Interviewer: The target is a DUF3795 domain-containing protein: MNNYEGVIYYHTFFIYAYVYDIINKRRYIMKMPEVSDEIMFAPCGMNCTICYRHCFSKRPCEGCLKGDRDKPKHCRVCKIKDCVREQGYKYCYECGDFPCKLIKNLERSYKKYKVSLIENSLTVREKGIGVFILEQREKYKCSECKGIISIHDRVCSECNKDYNEIL

The starting design is a 75-residue minibinder: GKEDYEALKAMVKDKIENVEDYPTEELLMALVIYSTMNVMLYKEFPEDEEIAKQVDRLILELFAKVKAKVKREEQ

Here is the predicted structure of the unmutated complex.
Amino acid sequence: MNNYEGVIYYHTFFIYAYVYDIINKRRYIMKMPEVSDEIMFAPCGMNCTICYRHCFSKRPCEGCLKGDRDKPKHCRVCKIKDCVREQGYKYCYECGDFPCKLIKNLERSYKKYKVSLIENSLTVREKGIGVFILEQREKYKCSECKGIISIHDRVCSECNKDYNEIL
Amino acid sequence: GKEDYEALKAMVKDKIENVEDYPTEELLMALVIYSTMNVMLYKEFPEDEEIAKQVDRLILELFAKVKAKVKREEQ
């Protein structure tokens, strides 16, 4: 073994240790809230509680009904939330055209997460938002801790347990 | 070969020169990726040790700048 091979490994080791330490110090932990907030049900049918922007962000998203602060660009420019507001509705299922083309397009993109935004909306319309929230809490609570199973990452927001195969 | 090292060197220099323009998380991952790439290149092309040393020195310079940036963000 030559001297330089040992030196480069030594430097690489310290870089790895530092990066690992910093990433762990900046990790954001989210627990399932004790009281579920109806504001977390989006106009489009998404349960924002299980969204990656709520589960894993330094400043957790507070849902589409709370404005655009702390949201990614695609959420800030979302035509669905703008349309529902312009029409005077709170939720898209209140519209006579539901499910419209915009909703159907979004539904297709959520297929990979095994979630139906249309079915969510129909559940809320038929059974009420309170029942929906309780069902969602039970479905997406971590089996090992008090975290939330994010549908985008398919891992627990607290302990990082992998739910890829379960979901 | 030397071409692979030169490409890596250019990527490291870009991050050094523009450290304030990159998100800190991206810079942290870059440190891991670039140091790993330099080790892999050194194992494959040990005859180019002098270039590997140059790249290692630049990675350490980037490391210092990233550490300083992290410290500023903690204040």

How does it sit?

Designer: Every structure and binding outcome here is a computed prediction, not a measurement. The binder's second helix lies along the target helix carrying Tyr4 through Ile22, with binder Leu28, Leu31 and Val32 around target Val19. Its third helix runs alongside, from target Tyr4 to Arg26. Each design alters the best so far, the parent sequence.

Interviewer: With P23D, M29R and F63W, would the binder lose grip?

Designer: No, its predicted grip tightens greatly, and this becomes the parent sequence. Binder Pro23 and Met29 have no steady contacts, whereas Asp23 forms a salt bridge with target Arg53, and Arg29 pairs with target Asp153 while touching Ile23 and Tyr52. The larger Trp63 ring keeps target Ile15 and Tyr18 and adds Phe14. Binder Asp21 and Tyr22 also reach target Lys73. Charge pairing and extra burial plausibly help, but no swap is isolated.

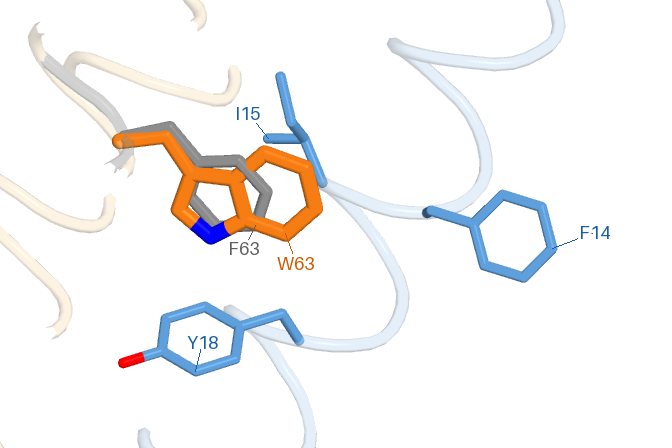
F63W by target Phe14, Ile15 and Tyr18 (blue), with the old side chain (gray) overlaid on the new (orange). The close-ups each come from a single predicted structure, whose polar contacts are dashed; the description keeps to bonds found in a majority of the models.

Interviewer: Would D23Q, V32N and V70I bind weaker or stronger than the parent sequence?

Designer: Much weaker, the prediction says. Neutral Gln23 loses the salt bridge to target Arg53. Asn32 puts a polar amide against target Tyr16 and Val19 and gives up Tyr20 and Lys112. Ile70 adds target Tyr18, apparently too little to compensate.

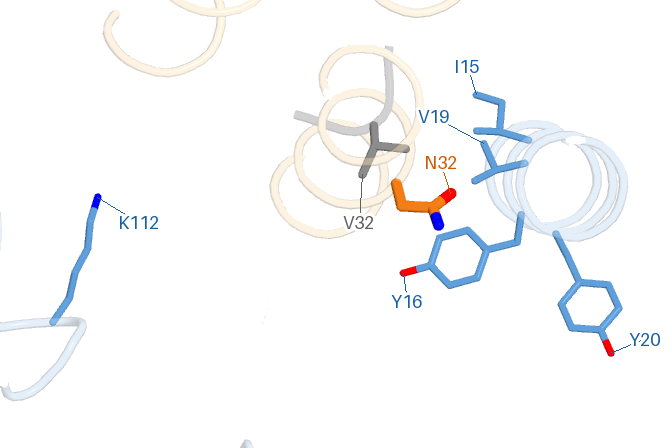
V32N among target Ile15, Tyr16, Val19, Tyr20 and Lys112.

Interviewer: True or false: with L28V, N38D and E73D, it binds less well.

Designer: True, far less well in the prediction, with no reliable placement to interpret. In the parent sequence, Leu28 nestles among target Tyr18, Val19, Ile22 and Ile23, Asn38 grazes target Ile8, and Glu73 pairs with target Arg26. Shorter side chains may fail to reach, and Asp38 would bring charge near a nonpolar residue.

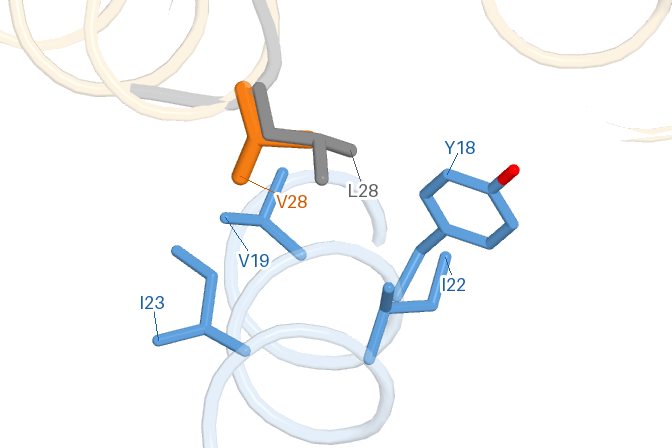
L28V on the parent's pose, by target Tyr18, Val19, Ile22 and Ile23.

Interviewer: E25V, M40R and W63M: keep or toss?

Designer: Toss; predicted binding worsens sharply. Val25 loses target Tyr52. Arg40 leaves target Arg108 and Lys111, perhaps through charge repulsion. Met63 retains the tryptophan's partners, though without its broad aromatic face.

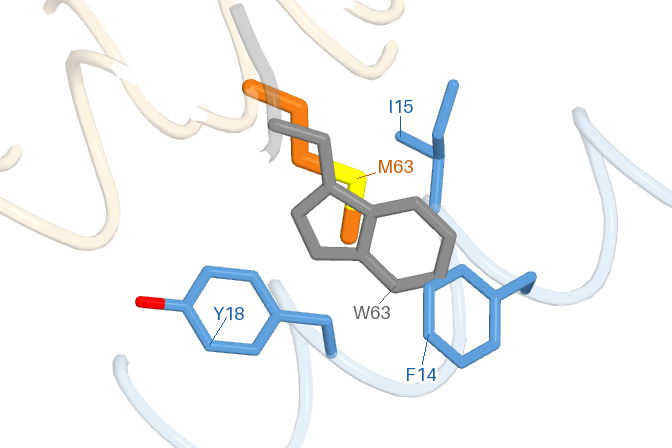
W63M against target Phe14, Ile15 and Tyr18.

Interviewer: Would E26K with E49A tighten or loosen the grip?

Designer: Loosen it greatly, as modelled. Binder Glu26 hydrogen-bonds to the backbone of target Lys73 and His74 and to the histidine's side chain. Lys26 holds none of this, plausibly because its positive tip cannot accept hydrogen bonds. Ala49 also loses target Tyr4.

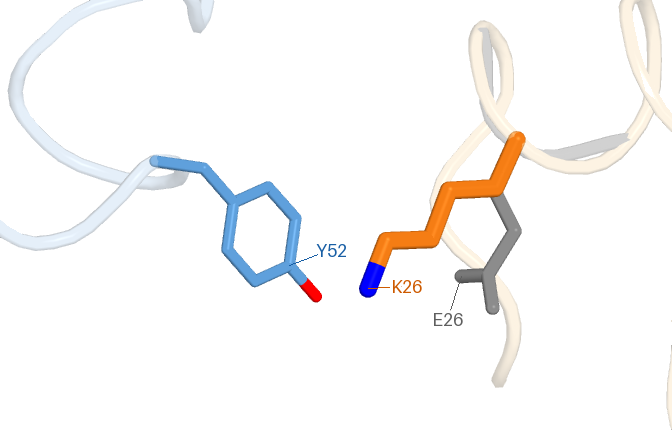
E26K near target Tyr52, with the old binder laid onto the new pose.

Interviewer: Are L28I and E44R likely to hurt the interaction?

Designer: Yes, they are predicted to hurt it. Binder Glu44's salt bridge with target Arg108 disappears when arginine puts a like charge there. Ile28, branched differently from leucine, trades target Tyr18 for Arg26, and binder Asp21 lets go of target Lys73.

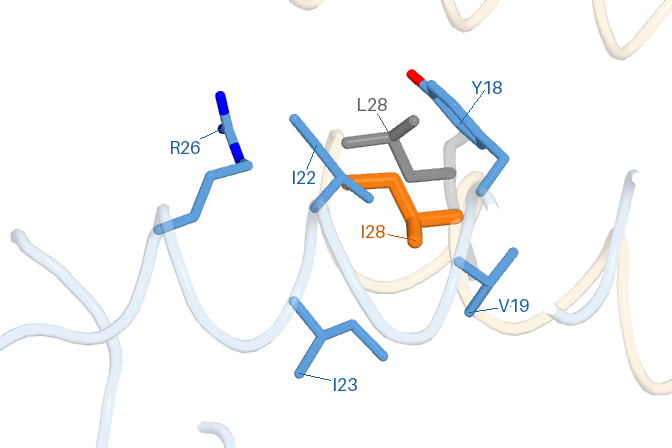
L28I beside target Tyr18, Val19, Ile22, Ile23 and Arg26.

Interviewer: Would a design with V32T and I59E lose grip?

Designer: Yes, its computed grip loosens drastically, and its position becomes uncertain. In the parent sequence, Val32 sits among target Tyr16, Val19, Tyr20 and Lys112, while Ile59 skims target Ile15. Both swaps add polarity near largely hydrophobic surface, which may be the cost.

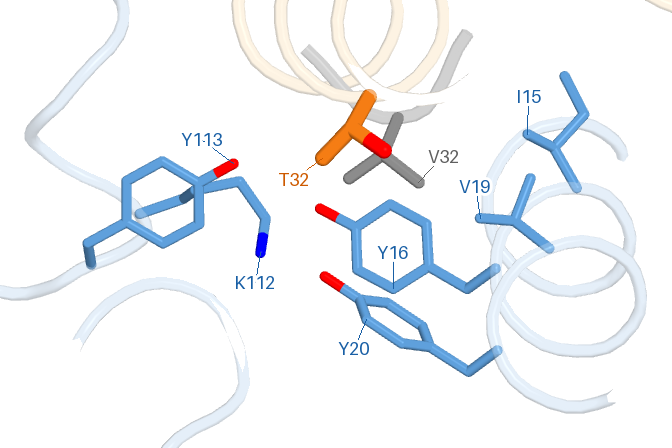
V32T on the parent's pose, near target Tyr16, Val19, Tyr20 and Lys112.

Interviewer: T36M with K53Y: weaker or stronger?

Designer: Weaker, by prediction. Met36 touches target Thr12 and Lys112 but lacks the threonine hydroxyl, and the hydrogen bond to target Tyr16 goes. Tyr53 simply meets target Tyr4 as lysine does. Binder Val39 and Tyr42 also slip off target Ile8.

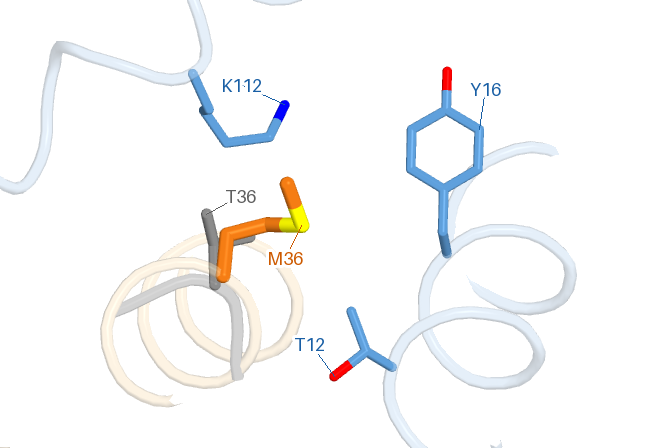
T36M with target Thr12, Tyr16 and Lys112.

Interviewer: True or false: R29E, T36I and M40K bind less well than the parent sequence.

Designer: True, modelled binding falls. Glu29 hydrogen-bonds to target Tyr52 but loses Ile23 and the bridge to Asp153, whose charge it now shares. Ile36, like methionine, forfeits the bond to target Tyr16. Lys40, like arginine, loses the target's positive Arg108 and Lys111. Any of these could contribute.

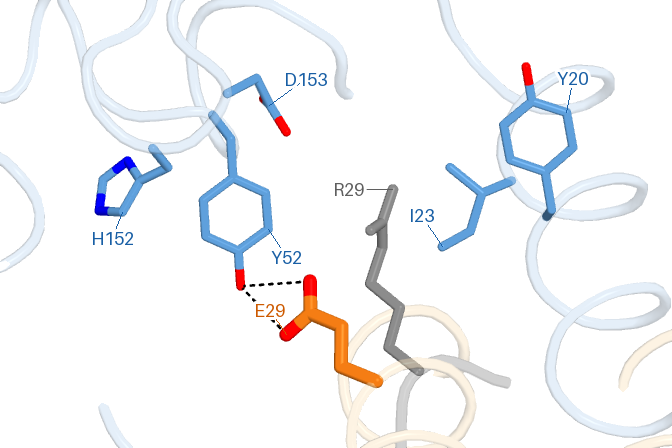
R29E near target Tyr20, Ile23, Tyr52, His152 and Asp153.

Interviewer: Keep or toss D23H, T24I and L31W?

Designer: Toss; expected binding is far worse, and no dependable arrangement emerges. His23 removes the negative partner of target Arg53, and Trp31 may be too bulky where leucine meets target Val19. Binder Thr24 only brushes target Arg26 in the parent sequence, so its role is unclear.

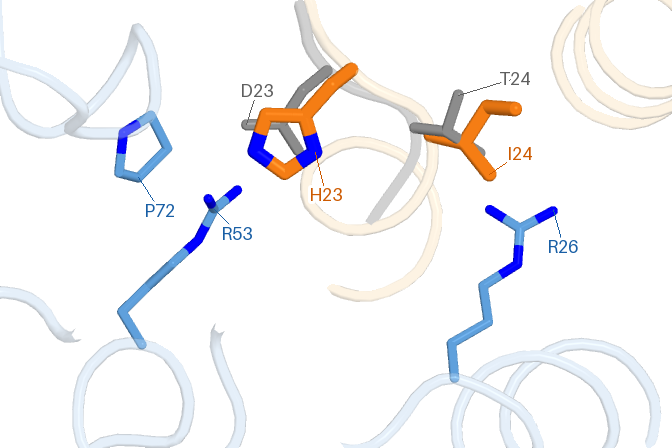
D23H and T24I on the parent's pose, with target Arg26, Arg53 and Pro72.

Interviewer: Would L8D tighten or loosen the grip?

Designer: Tighten it, the prediction says, making this the parent sequence. Leu8, in the binder's first helix, has no lasting contact, while Asp8 forms a salt bridge with target Arg108. Binder Glu3 also pairs with target Lys101, and binder Asp4 and Ile33 meet target Arg108 and Tyr113, respectively. This lone swap suggests that an acid draws the helix toward that positive patch.

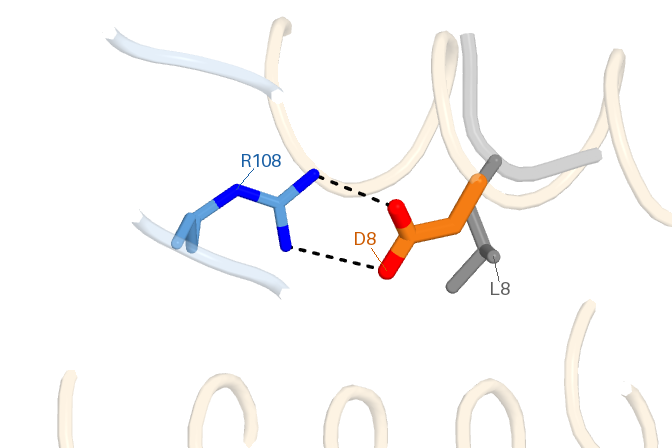
L8D beside target Arg108.

Interviewer: Is Y42A likely to hurt the interaction?

Designer: No, predicted binding stays about level, and the parent sequence stands. Binder Tyr42 hydrogen-bonds to target Asn2 and rests against Tyr4, Glu5 and Ile8; alanine only grazes Tyr4 and Ile8. Binder Glu3's bridge to target Lys101 also goes, while binder Ser35 and Val39 gain target Thr12, possibly compensating.

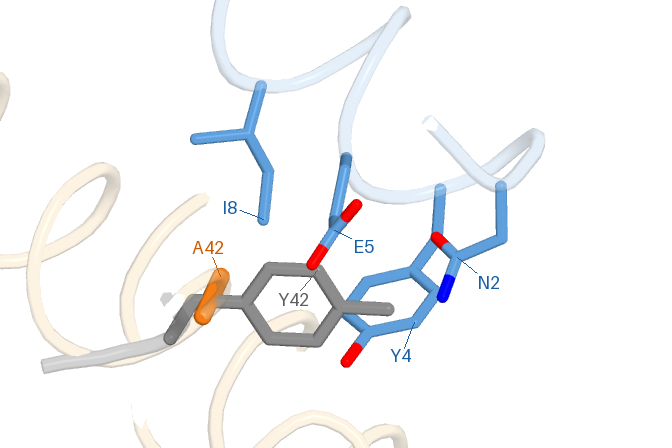
Y42A with target Asn2, Tyr4, Glu5 and Ile8.

Interviewer: With A7E and E47Q, would it lose grip?

Designer: No, its modelled grip tightens, and both swaps join the parent sequence. The contacts explain little: Glu7, like alanine, scarcely reaches target Asn105, and binder loop position 47 has no steady partner either way. Elsewhere, binder Met37 gains target Arg108.

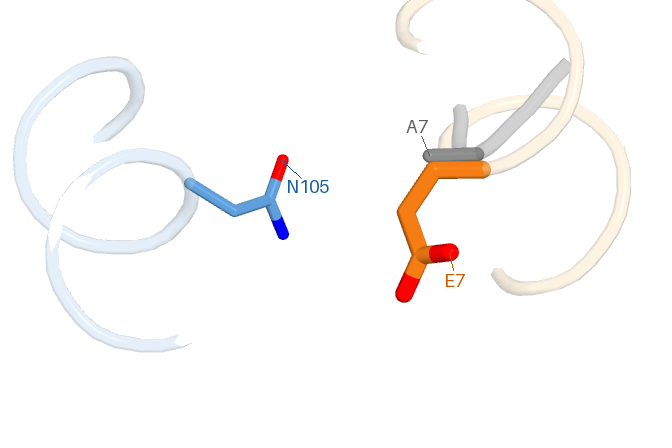
A7E near target Asn105.

Interviewer: Would E3L, D8E and V66I bind weaker or stronger?

Designer: Weaker, as computed. Leu3 cannot form a salt bridge with target Lys101, and Glu8 loses target Arg108 despite keeping its charge, suggesting that length matters too. Ile66, like valine, just skims target Tyr18.

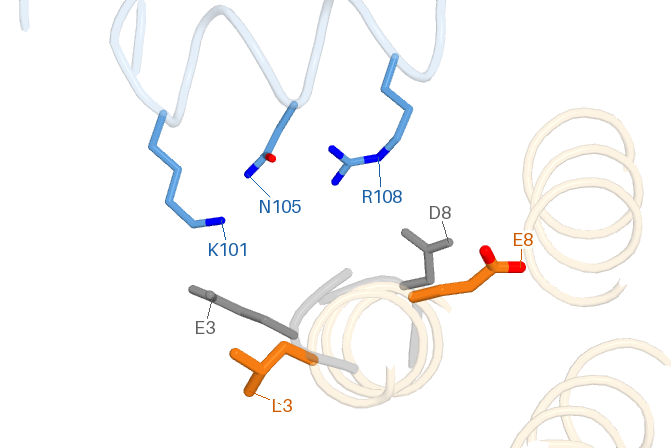
D8E and E3L with target Lys101, Asn105 and Arg108.

Interviewer: True or false: with E3D and V66L, it binds less well.

Designer: True, predicted binding drops steeply, leaving no trustworthy pose. Asp3 may fall short of target Lys101, and Leu66 may alter the fit near target Tyr18. Yet the Y42A design loses the Lys101 bridge without penalty, so the size of this drop is unexplained.

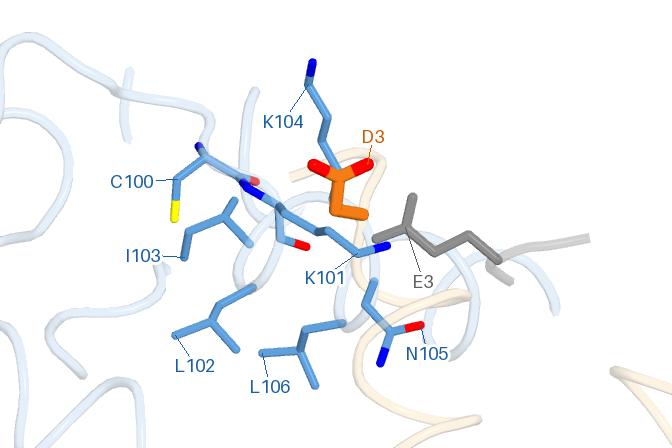
E3D on the parent's pose, beside target Cys100 through Leu106, including Lys101.

Interviewer: K53D with K67E: keep or toss?

Designer: Either; predicted binding is about the same, so the parent sequence stays. Asp53 still touches target Tyr4, and Glu67 target Tyr18. Neither lysine forms a salt bridge with the target, which may be why reversing their charges is tolerated.

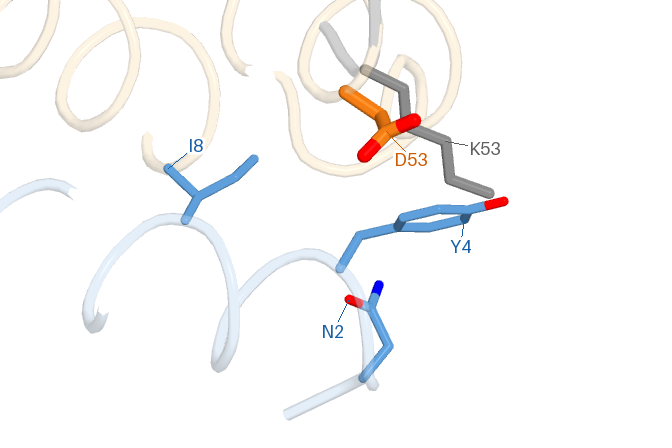
K53D near target Asn2, Tyr4 and Ile8.

Interviewer: Would V39Y tighten or loosen the grip?

Designer: Neither, by prediction, and the swap is not carried forward. Tyr39 keeps target Ile8 and Tyr9 and adds Glu5, but binder Lys43 loses its hydrogen bond to target Tyr9. The changes may cancel.

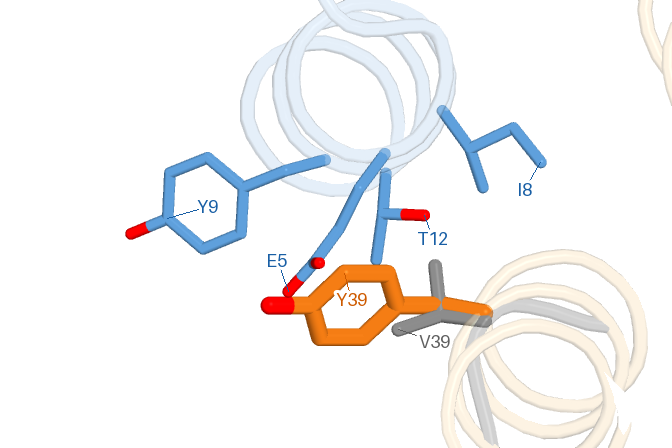
V39Y among target Glu5, Ile8, Tyr9 and Thr12.

Interviewer: Which design comes out best overall?

Designer: The one carrying A7E, L8D, P23D, M29R, E47Q and F63W, predicted to bind far better than the start: GKEDYEEDKAMVKDKIENVEDYDTEELLRALVIYSTMNVMLYKEFPQDEEIAKQVDRLILELWAKVKAKVKREEQ

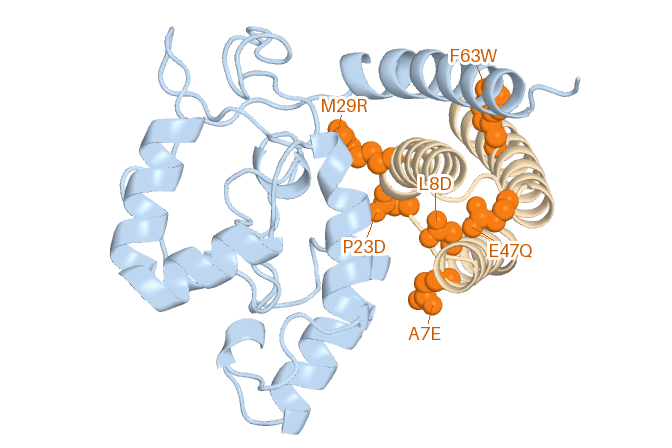
The final complex, with the target pale blue, the binder pale orange and side chains changed from the start as orange spheres.

Interviewer: What does this target want from a binder?

Designer: The predictions favor a hydrophobic center: binder Leu28, Leu31, Val32 and Trp63 against the target helix from Phe14 to Ile23, with binder Thr36 hydrogen-bonding to target Tyr16. Around it they favor matched charges: binder Asp8, Asp23 and Arg29 opposite target Arg108, Arg53 and Asp153, respectively, plus binder Glu26 at target Lys73 and His74. Of these, only Asp8 is supported by a lone swap.

They disfavor designs that make the center polar, remove those charges, or put positive side chains at binder positions 40 and 44, near target Arg108. Even a change between aspartate and glutamate deserves caution. Binder positions 39, 42, 53 and 67 look more forgiving, at least for the swaps tried.